# Side-chain substitutions in a minibinder for a Streptomyces DUF7878 domain-containing protein

Target sequence: MRWNYMNFSVADLRGDTLADYLVNVEADFEIVEAGNEVYAEPAFPVAELARELSRWISVSEREPTDFCFASLSFEDPGAVRILRGAEGWLVGSALTPGELSSPQQWQELTEGIIEFIGHVRRDLEQVGIDTAFVLGDG

Starting binder: SESRELFKRIFNDLIEAYRQGGEKAFDEKLEELIAELENDHGYDITPEVREALYAKYDVLLQAIKQVN

Folding the sequences together gives this model.
Amino acid sequence: MRWNYMNFSVADLRGDTLADYLVNVEADFEIVEAGNEVYAEPAFPVAELARELSRWISVSEREPTDFCFASLSFEDPGAVRILRGAEGWLVGSALTPGELSSPQQWQELTEGIIEFIGHVRRDLEQVGIDTAFVLGDG
Amino acid sequence: SESRELFKRIFNDLIEAYRQGGEKAFDEKLEELIAELENDHGYDITPEVREALYAKYDVLLQAIKQVN
């Protein structure tokens, strides 16, 4: 499973508060499993997602929980969701409720997510943004 | 999505209001934007929807107060 994006943009940033970054750091985002699109959204808040996924991985290493992306800039939660099922983890979106991934094992799931977080971190660094501040590494 | 674009604009307006006039300006802008959602975008602002918007308000305000 790949957590990927293109067209990383900070064009709408107007300040340096956490809120400015969470709302206005964007890219054309997709989750793909074996060539099949699970979810895609243009101009998606990828820094906000990376921050929330990073926190979720840290907490879930001790006590596994479901993930529901509670974005500031989406009306409803769950644009990205990760649900614990009997055979593994199911990735999907509340915006496309019939499109769930096959069961993913924890190690494979988190490797893809960690790669995505690393991608966001590198792009933030390239534009001179403090990654520890935005992604909560600290 | 269209609602993401709307809420992105709303949240940027709130961030700018706080930048210009602090929490008082933020609160005043929030009430204007809730009225806009109901009057101009056809949202049914039930007590449940209003509570959810205020919960987002609290999260946004915490994030505005964190400055790099």

All structures here were modeled, so every effect on binding is a prediction, not a measurement.

## R4→K + A63→L + I64→V

Binder R4, in helix 1, formed a salt bridge with target E26 and hydrogen bonds to V23, A43 and S73. In helix 3, binder A63 touched target L18 and A19, and I64 touched A19. Set against the starting design, this candidate was predicted to be a weaker binder. L63 additionally reached target L22 and L72, and V64 shifted to T17, but K4 lacked the salt bridge and the bonds to V23 and S73. Those losses may have outweighed the added packing.

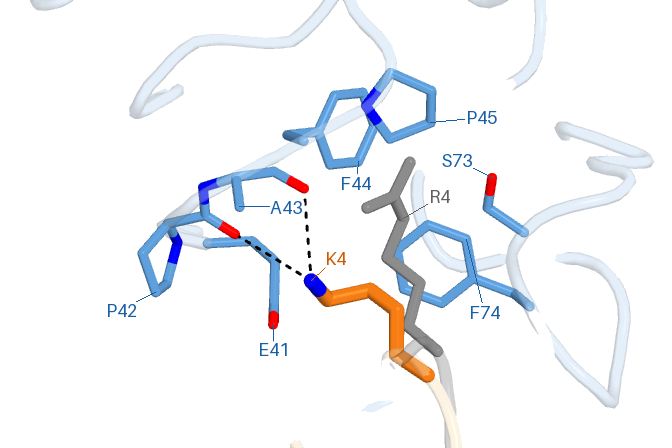
R4→K near target E41, A43, S73 and F74, with the old side chain gray, the new one orange and target residues blue. Each close-up shows one of several predicted models, with close polar atoms joined by dashes; the description keeps to bonds found in a majority of the models.

## A63→L + I64→V + Q66→T

The same helix 3 substitutions were paired with one at Q66, a binder tail residue lying against target L18 and F133. This candidate was predicted to bind more strongly than the starting design, and became the working design. V64 and T66 preserved their predecessors' contacts, while L63 again reached target L22 and L72. Filling this hydrophobic patch plausibly helped, although no substitution was tested alone.

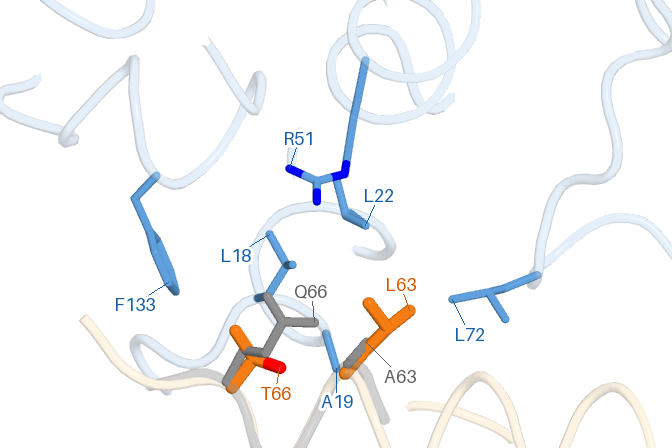
A63→L and Q66→T beside target L18, A19, L22, L72 and F133.

## V67→P

Binder V67, in the tail, only grazed target T17 and F133. Per the model, proline probably lowered affinity. P67 made little contact either, but neighboring N68 traded its hydrogen bond to target D130 for a backbone bond to D16. The rigid ring may have redirected the tail.

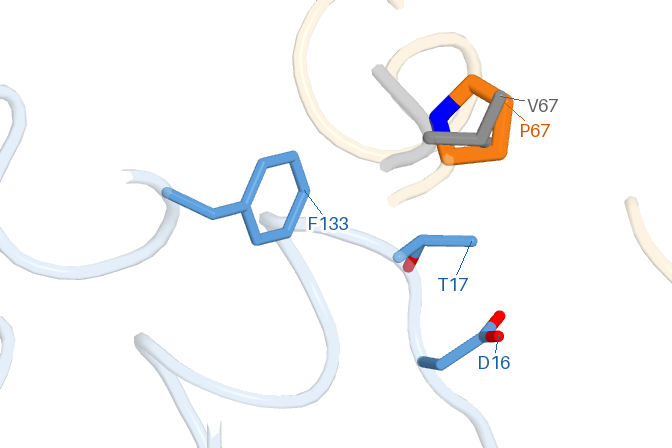
V67→P near target D16, T17 and F133.

## S1→N + Y43→N + L60→M

The backbone of binder S1 hydrogen-bonded to target E41, loop residue Y43 bonded to target E75, and L60 in helix 3 rested on target L72. The candidate was expected to bind about as avidly as the working design, which was retained. N43 had no stable contact, N1 added packing on target E41 and F74, and M60 still met L72. Gains and losses may have canceled.

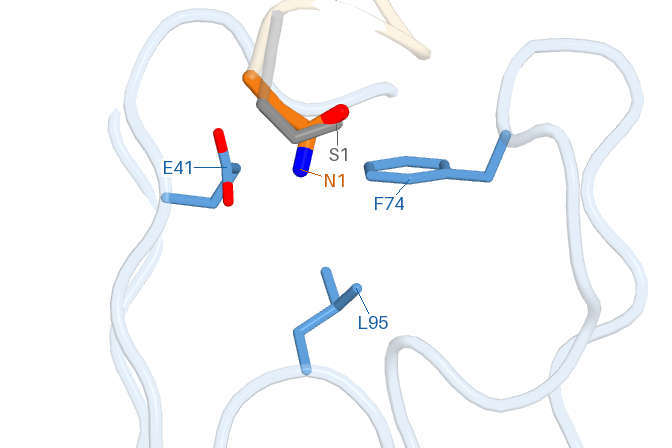
S1→N near target E41, F74 and L95.

## F7→Y + I15→F + K56→Y

In helix 1, binder F7 lay against target S73 and E75, and I15 against A19 and D20. Binder K56, in helix 3, hydrogen-bonded to the backbone of target S71, L72 and F74. Together, the substitutions severely impaired predicted binding. No reliable pose emerged, so crowding and loss of the lysine's bonds remained only possible explanations.

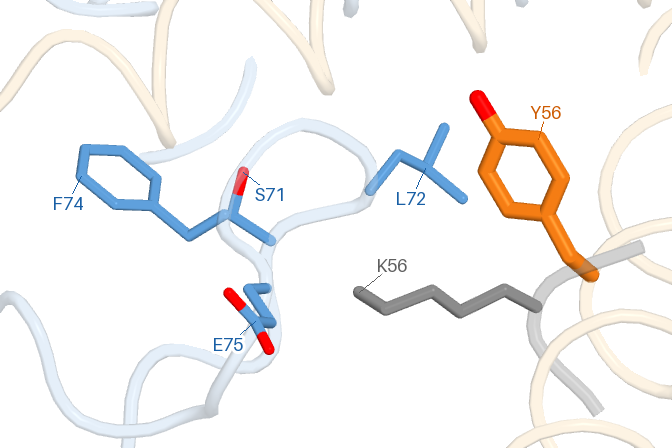
K56→Y overlaid on the earlier design's pose, beside target S71, L72, F74 and E75.

## L60→F

Binder L60 touched only target L72. With phenylalanine, predicted binding persisted essentially unchanged, and leucine stayed. The ring also reached target A19 and V23, but binder K56 lost its bond to target S71 and binder V59 lost contact with L72, perhaps offsetting the gain.

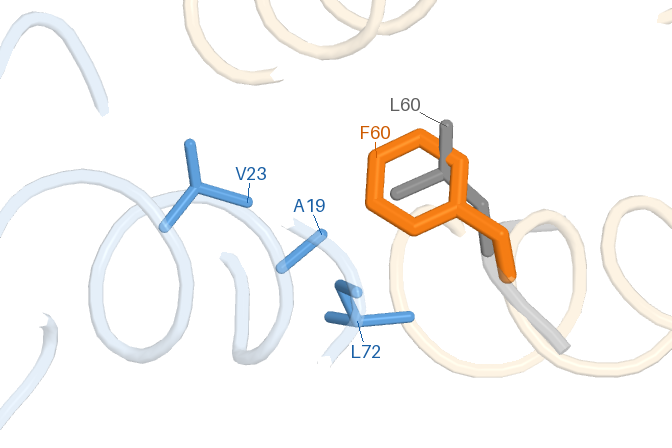
L60→F among target A19, V23 and L72.

## L63→F

Binder L63 occupied the patch formed by target L18, A19, L22 and L72. The phenylalanine candidate was a roughly equivalent binder in the model and was not adopted. F63 touched the same residues, suggesting that leucine already covered the useful surface.

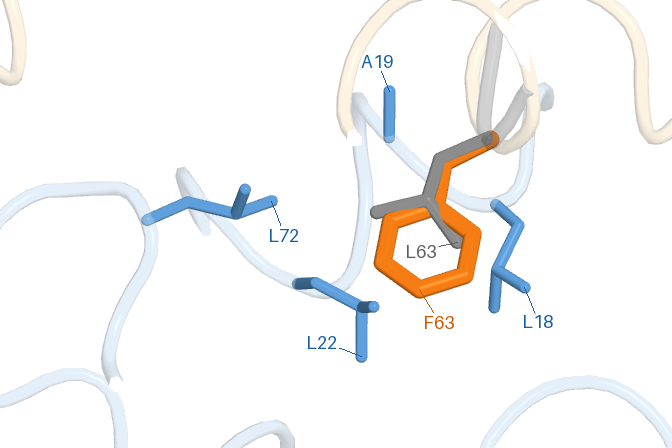
L63→F against target L18, A19, L22 and L72.

## R4→V + I15→V + V67→I

Binder R4 held its polar network around target E26, I15 covered target A19 and D20, and V67 skimmed target T17 and F133. The candidate was predicted to bind far less strongly than the working design. V4 touched only target F74, V15 scarcely reached its partners, and I67 remained peripheral. Shortening both helix 1 side chains probably removed important support.

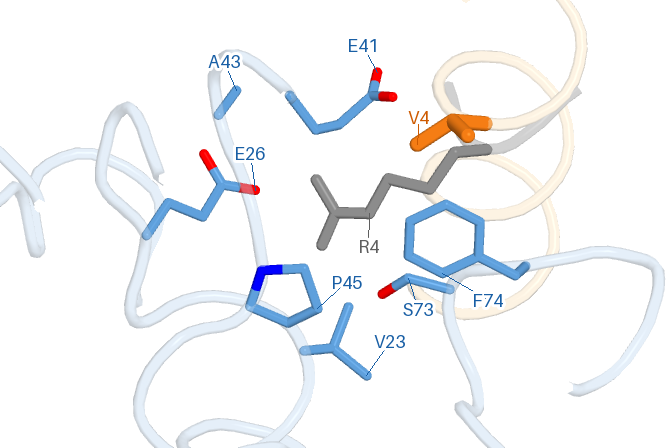
R4→V near target V23, E26, A43, S73 and F74.

## F7→R + L60→K + N68→Q

Binder F7 contacted target S73 and E75, L60 contacted L72, and the terminal N68 hydrogen-bonded to D130. According to the model, these substitutions probably lowered affinity sharply. R7 gained a salt bridge with target E75, but binder Y43 lost its bond to that residue, and Q68 simply preserved the D130 bond. K60 placed a charged side chain against hydrophobic target L72, a plausible cost.

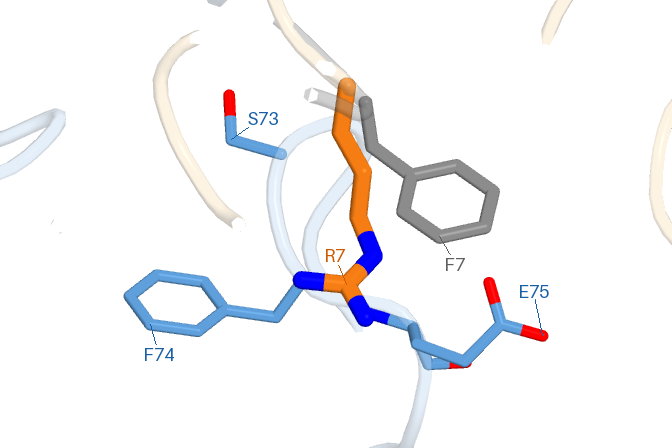
F7→R beside target S73, F74 and E75.

## F7→L + K8→Q + L63→V

Binder F7 packed against target S73 and E75, K8 in helix 1 formed salt bridges with target D12 and E26, and L63 filled the patch around target L22. The candidate was expected to bind much less avidly than the working design. It could not be placed confidently on the target. Losing the charge and shrinking the hydrophobic side chains could each have contributed.

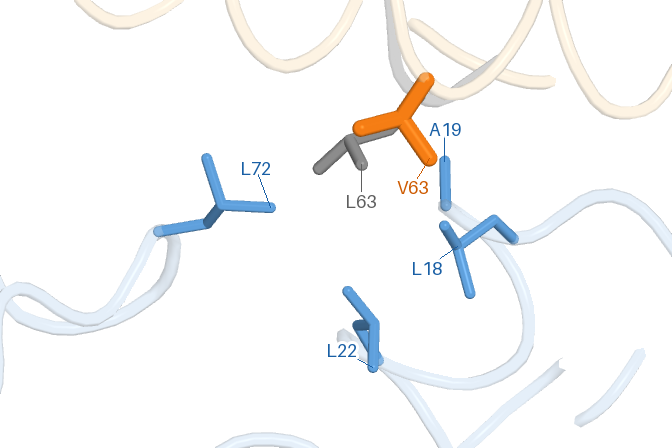
L63→V overlaid on the earlier design's pose, near target L18, A19, L22 and L72.

## S1→K + K8→T + F11→W

Binder S1 bonded to target E41, K8 paired with D12 and E26, and F11 in helix 1 rested on L72 and S73. Introducing these substitutions greatly impaired predicted binding, again leaving no trustworthy pose. Threonine could not replace the salt bridges, and tryptophan may have been too bulky, but their effects were not separated.

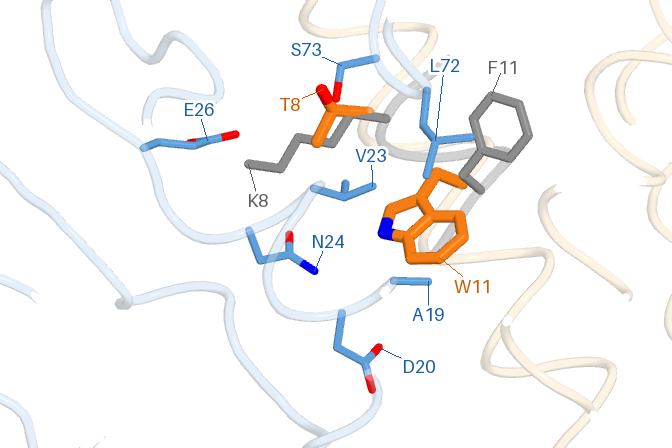
K8→T and F11→W near target V23, E26, L72 and S73.

## S1→T + K56→R + L63→S

Binder S1 met target E41, K56 bonded to the backbone of the target's S71–F74 loop, and L63 covered the nearby hydrophobic patch. Relative to the working design, predicted binding deteriorated. T1 kept its bond, and R56 exchanged target S71 for E75. S63 touched only target A19, so lost hydrophobic packing was a likely cause.

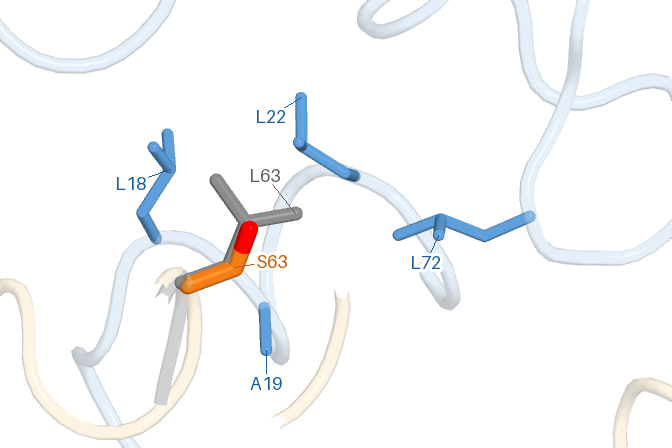
L63→S beside target L18, A19, L22 and L72.

## F11→S

Binder F11 pressed its ring against target L72 and S73. The serine candidate was predicted to be a stronger binder and became the working design. S11 touched target V23 and hydrogen-bonded to the backbone of L72, a bond that binder K56 gave up. Binder S1 and S3 also gained bonds to target E41 and E75, respectively. The small polar side chain may have let helix 1 settle more snugly.

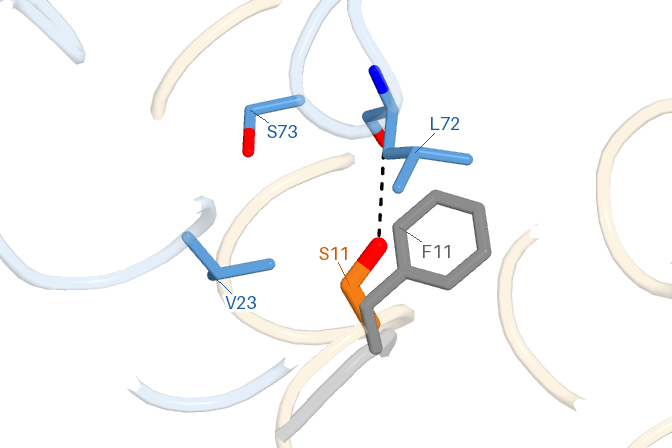
F11→S among target V23, L72 and S73.

## V67→I

Binder V67 still made only glancing contact with target T17 and F133. The candidate was predicted to bind about as strongly as the working design, so valine stayed. I67 was equally peripheral, and its extra carbon apparently found little to cover.

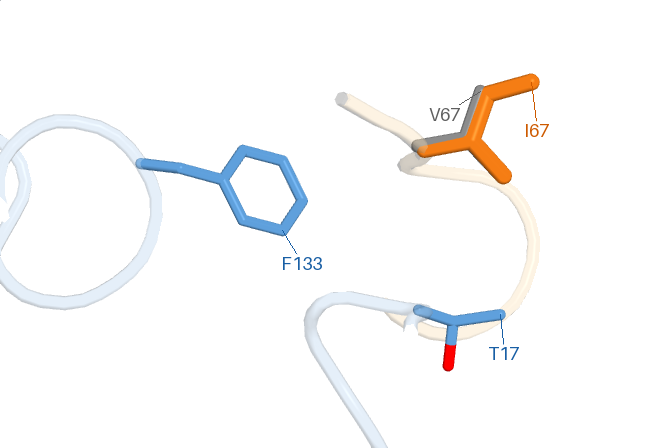
V67→I near target T17 and F133.

## R4→K + S11→N + T66→Q

Binder R4 paired with target E26, S11 bonded to the L72 backbone, and T66 lay against L18 and F133. Per the model, the substitutions probably left affinity much the same, and none was kept. N11 and Q66 preserved those contacts. This time K4 retained the salt bridge with target E26, which may explain why this lysine candidate held up when the earlier one had not.

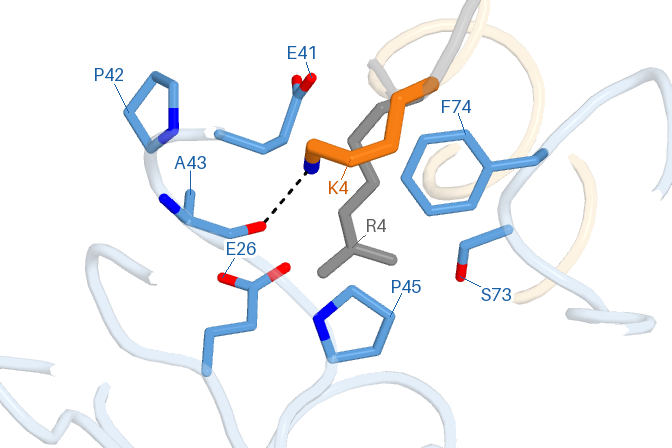
R4→K near target E26, A43, S73 and F74.

## K8→R

Binder K8 bridged the acidic target residues D12 and E26. The arginine candidate was expected to bind about as avidly as the working design, which stood. R8 kept both salt bridges, suggesting that positive charge mattered more than the shape of the charged group.

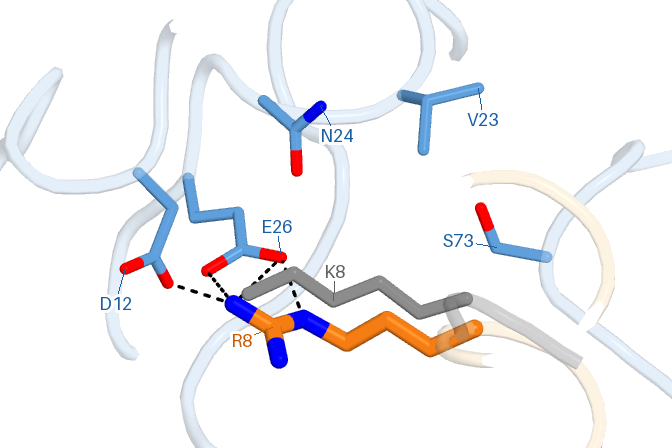
K8→R near target D12, V23, N24 and E26.

## F7→W

Binder F7 now lay across target S73, F74 and E75. Tryptophan had no appreciable effect on predicted binding and was not carried forward. W7 covered the same residues, so the larger ring appeared to add little.

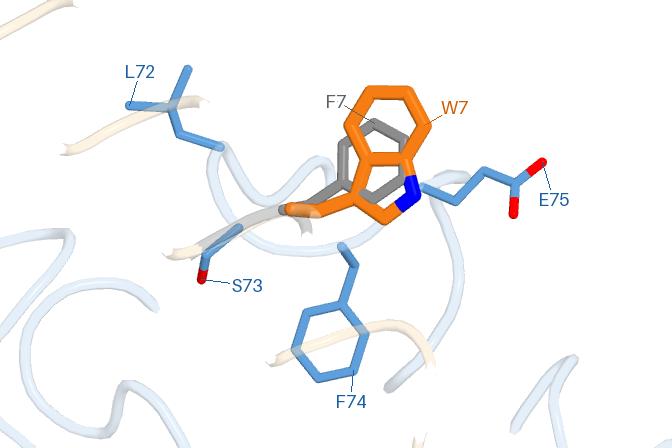
F7→W beside target L72, S73, F74 and E75.

## R19→Q + Y43→F + N68→D

Binder R19, in helix 1, formed a salt bridge with target D20, while Y43 and N68 hydrogen-bonded to target E75 and D130. Predicted binding remained about level, and the working design was retained. All three interactions disappeared, and D68 sat near the like charge of target D130, although F43 and D68 still packed against the target. These polar contacts may have contributed little.

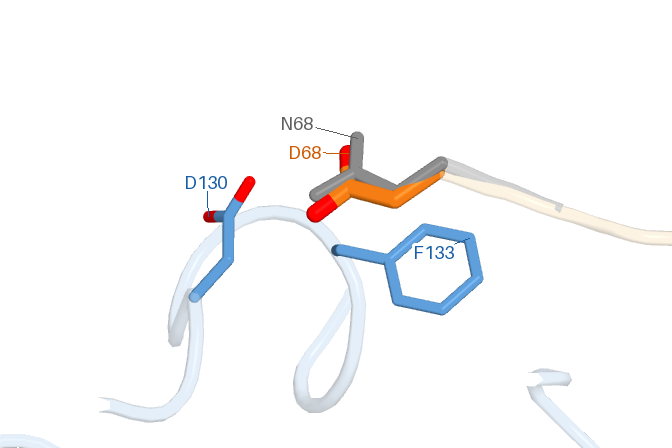
N68→D near target D130 and F133.

## The final design

The best design carried F11→S + A63→L + I64→V + Q66→T. It was predicted to bind far better than the starting design, with a confidently modeled interface.

Final binder: SESRELFKRISNDLIEAYRQGGEKAFDEKLEELIAELENDHGYDITPEVREALYAKYDVLLQLVKTVN

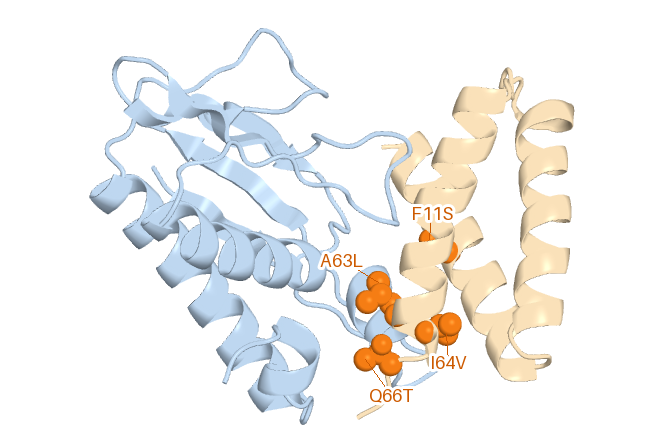
The final complex, with the target pale blue, the binder pale orange and side chains that differ from the start as orange spheres.

## What the target wants from a binder

The predictions favored long, positively charged side chains at binder positions 4 and 8, facing target E26 and D12. Arginine was the more dependable choice at 4, while lysine or arginine served at 8. Position 11 favored serine over phenylalanine, placing a small hydrogen-bonding group by the target L72 backbone; asparagine also appeared tolerable.

Packing favored leucine or phenylalanine at binder position 63, against target L18, A19, L22 and L72, and a hydrophobic residue at 60. Phenylalanine or tryptophan suited position 7. Enlarging these side chains brought no predicted gain. Binder I15 and K56 seemed worth keeping, though neither was changed alone, whereas positions 19, 43 and 68 appeared permissive.

Proline at binder position 67 was disfavored on its own. Evidence from combined substitutions also argued against removing the charge at 4 or 8, shrinking 63, and introducing positive charge at 7 and 60.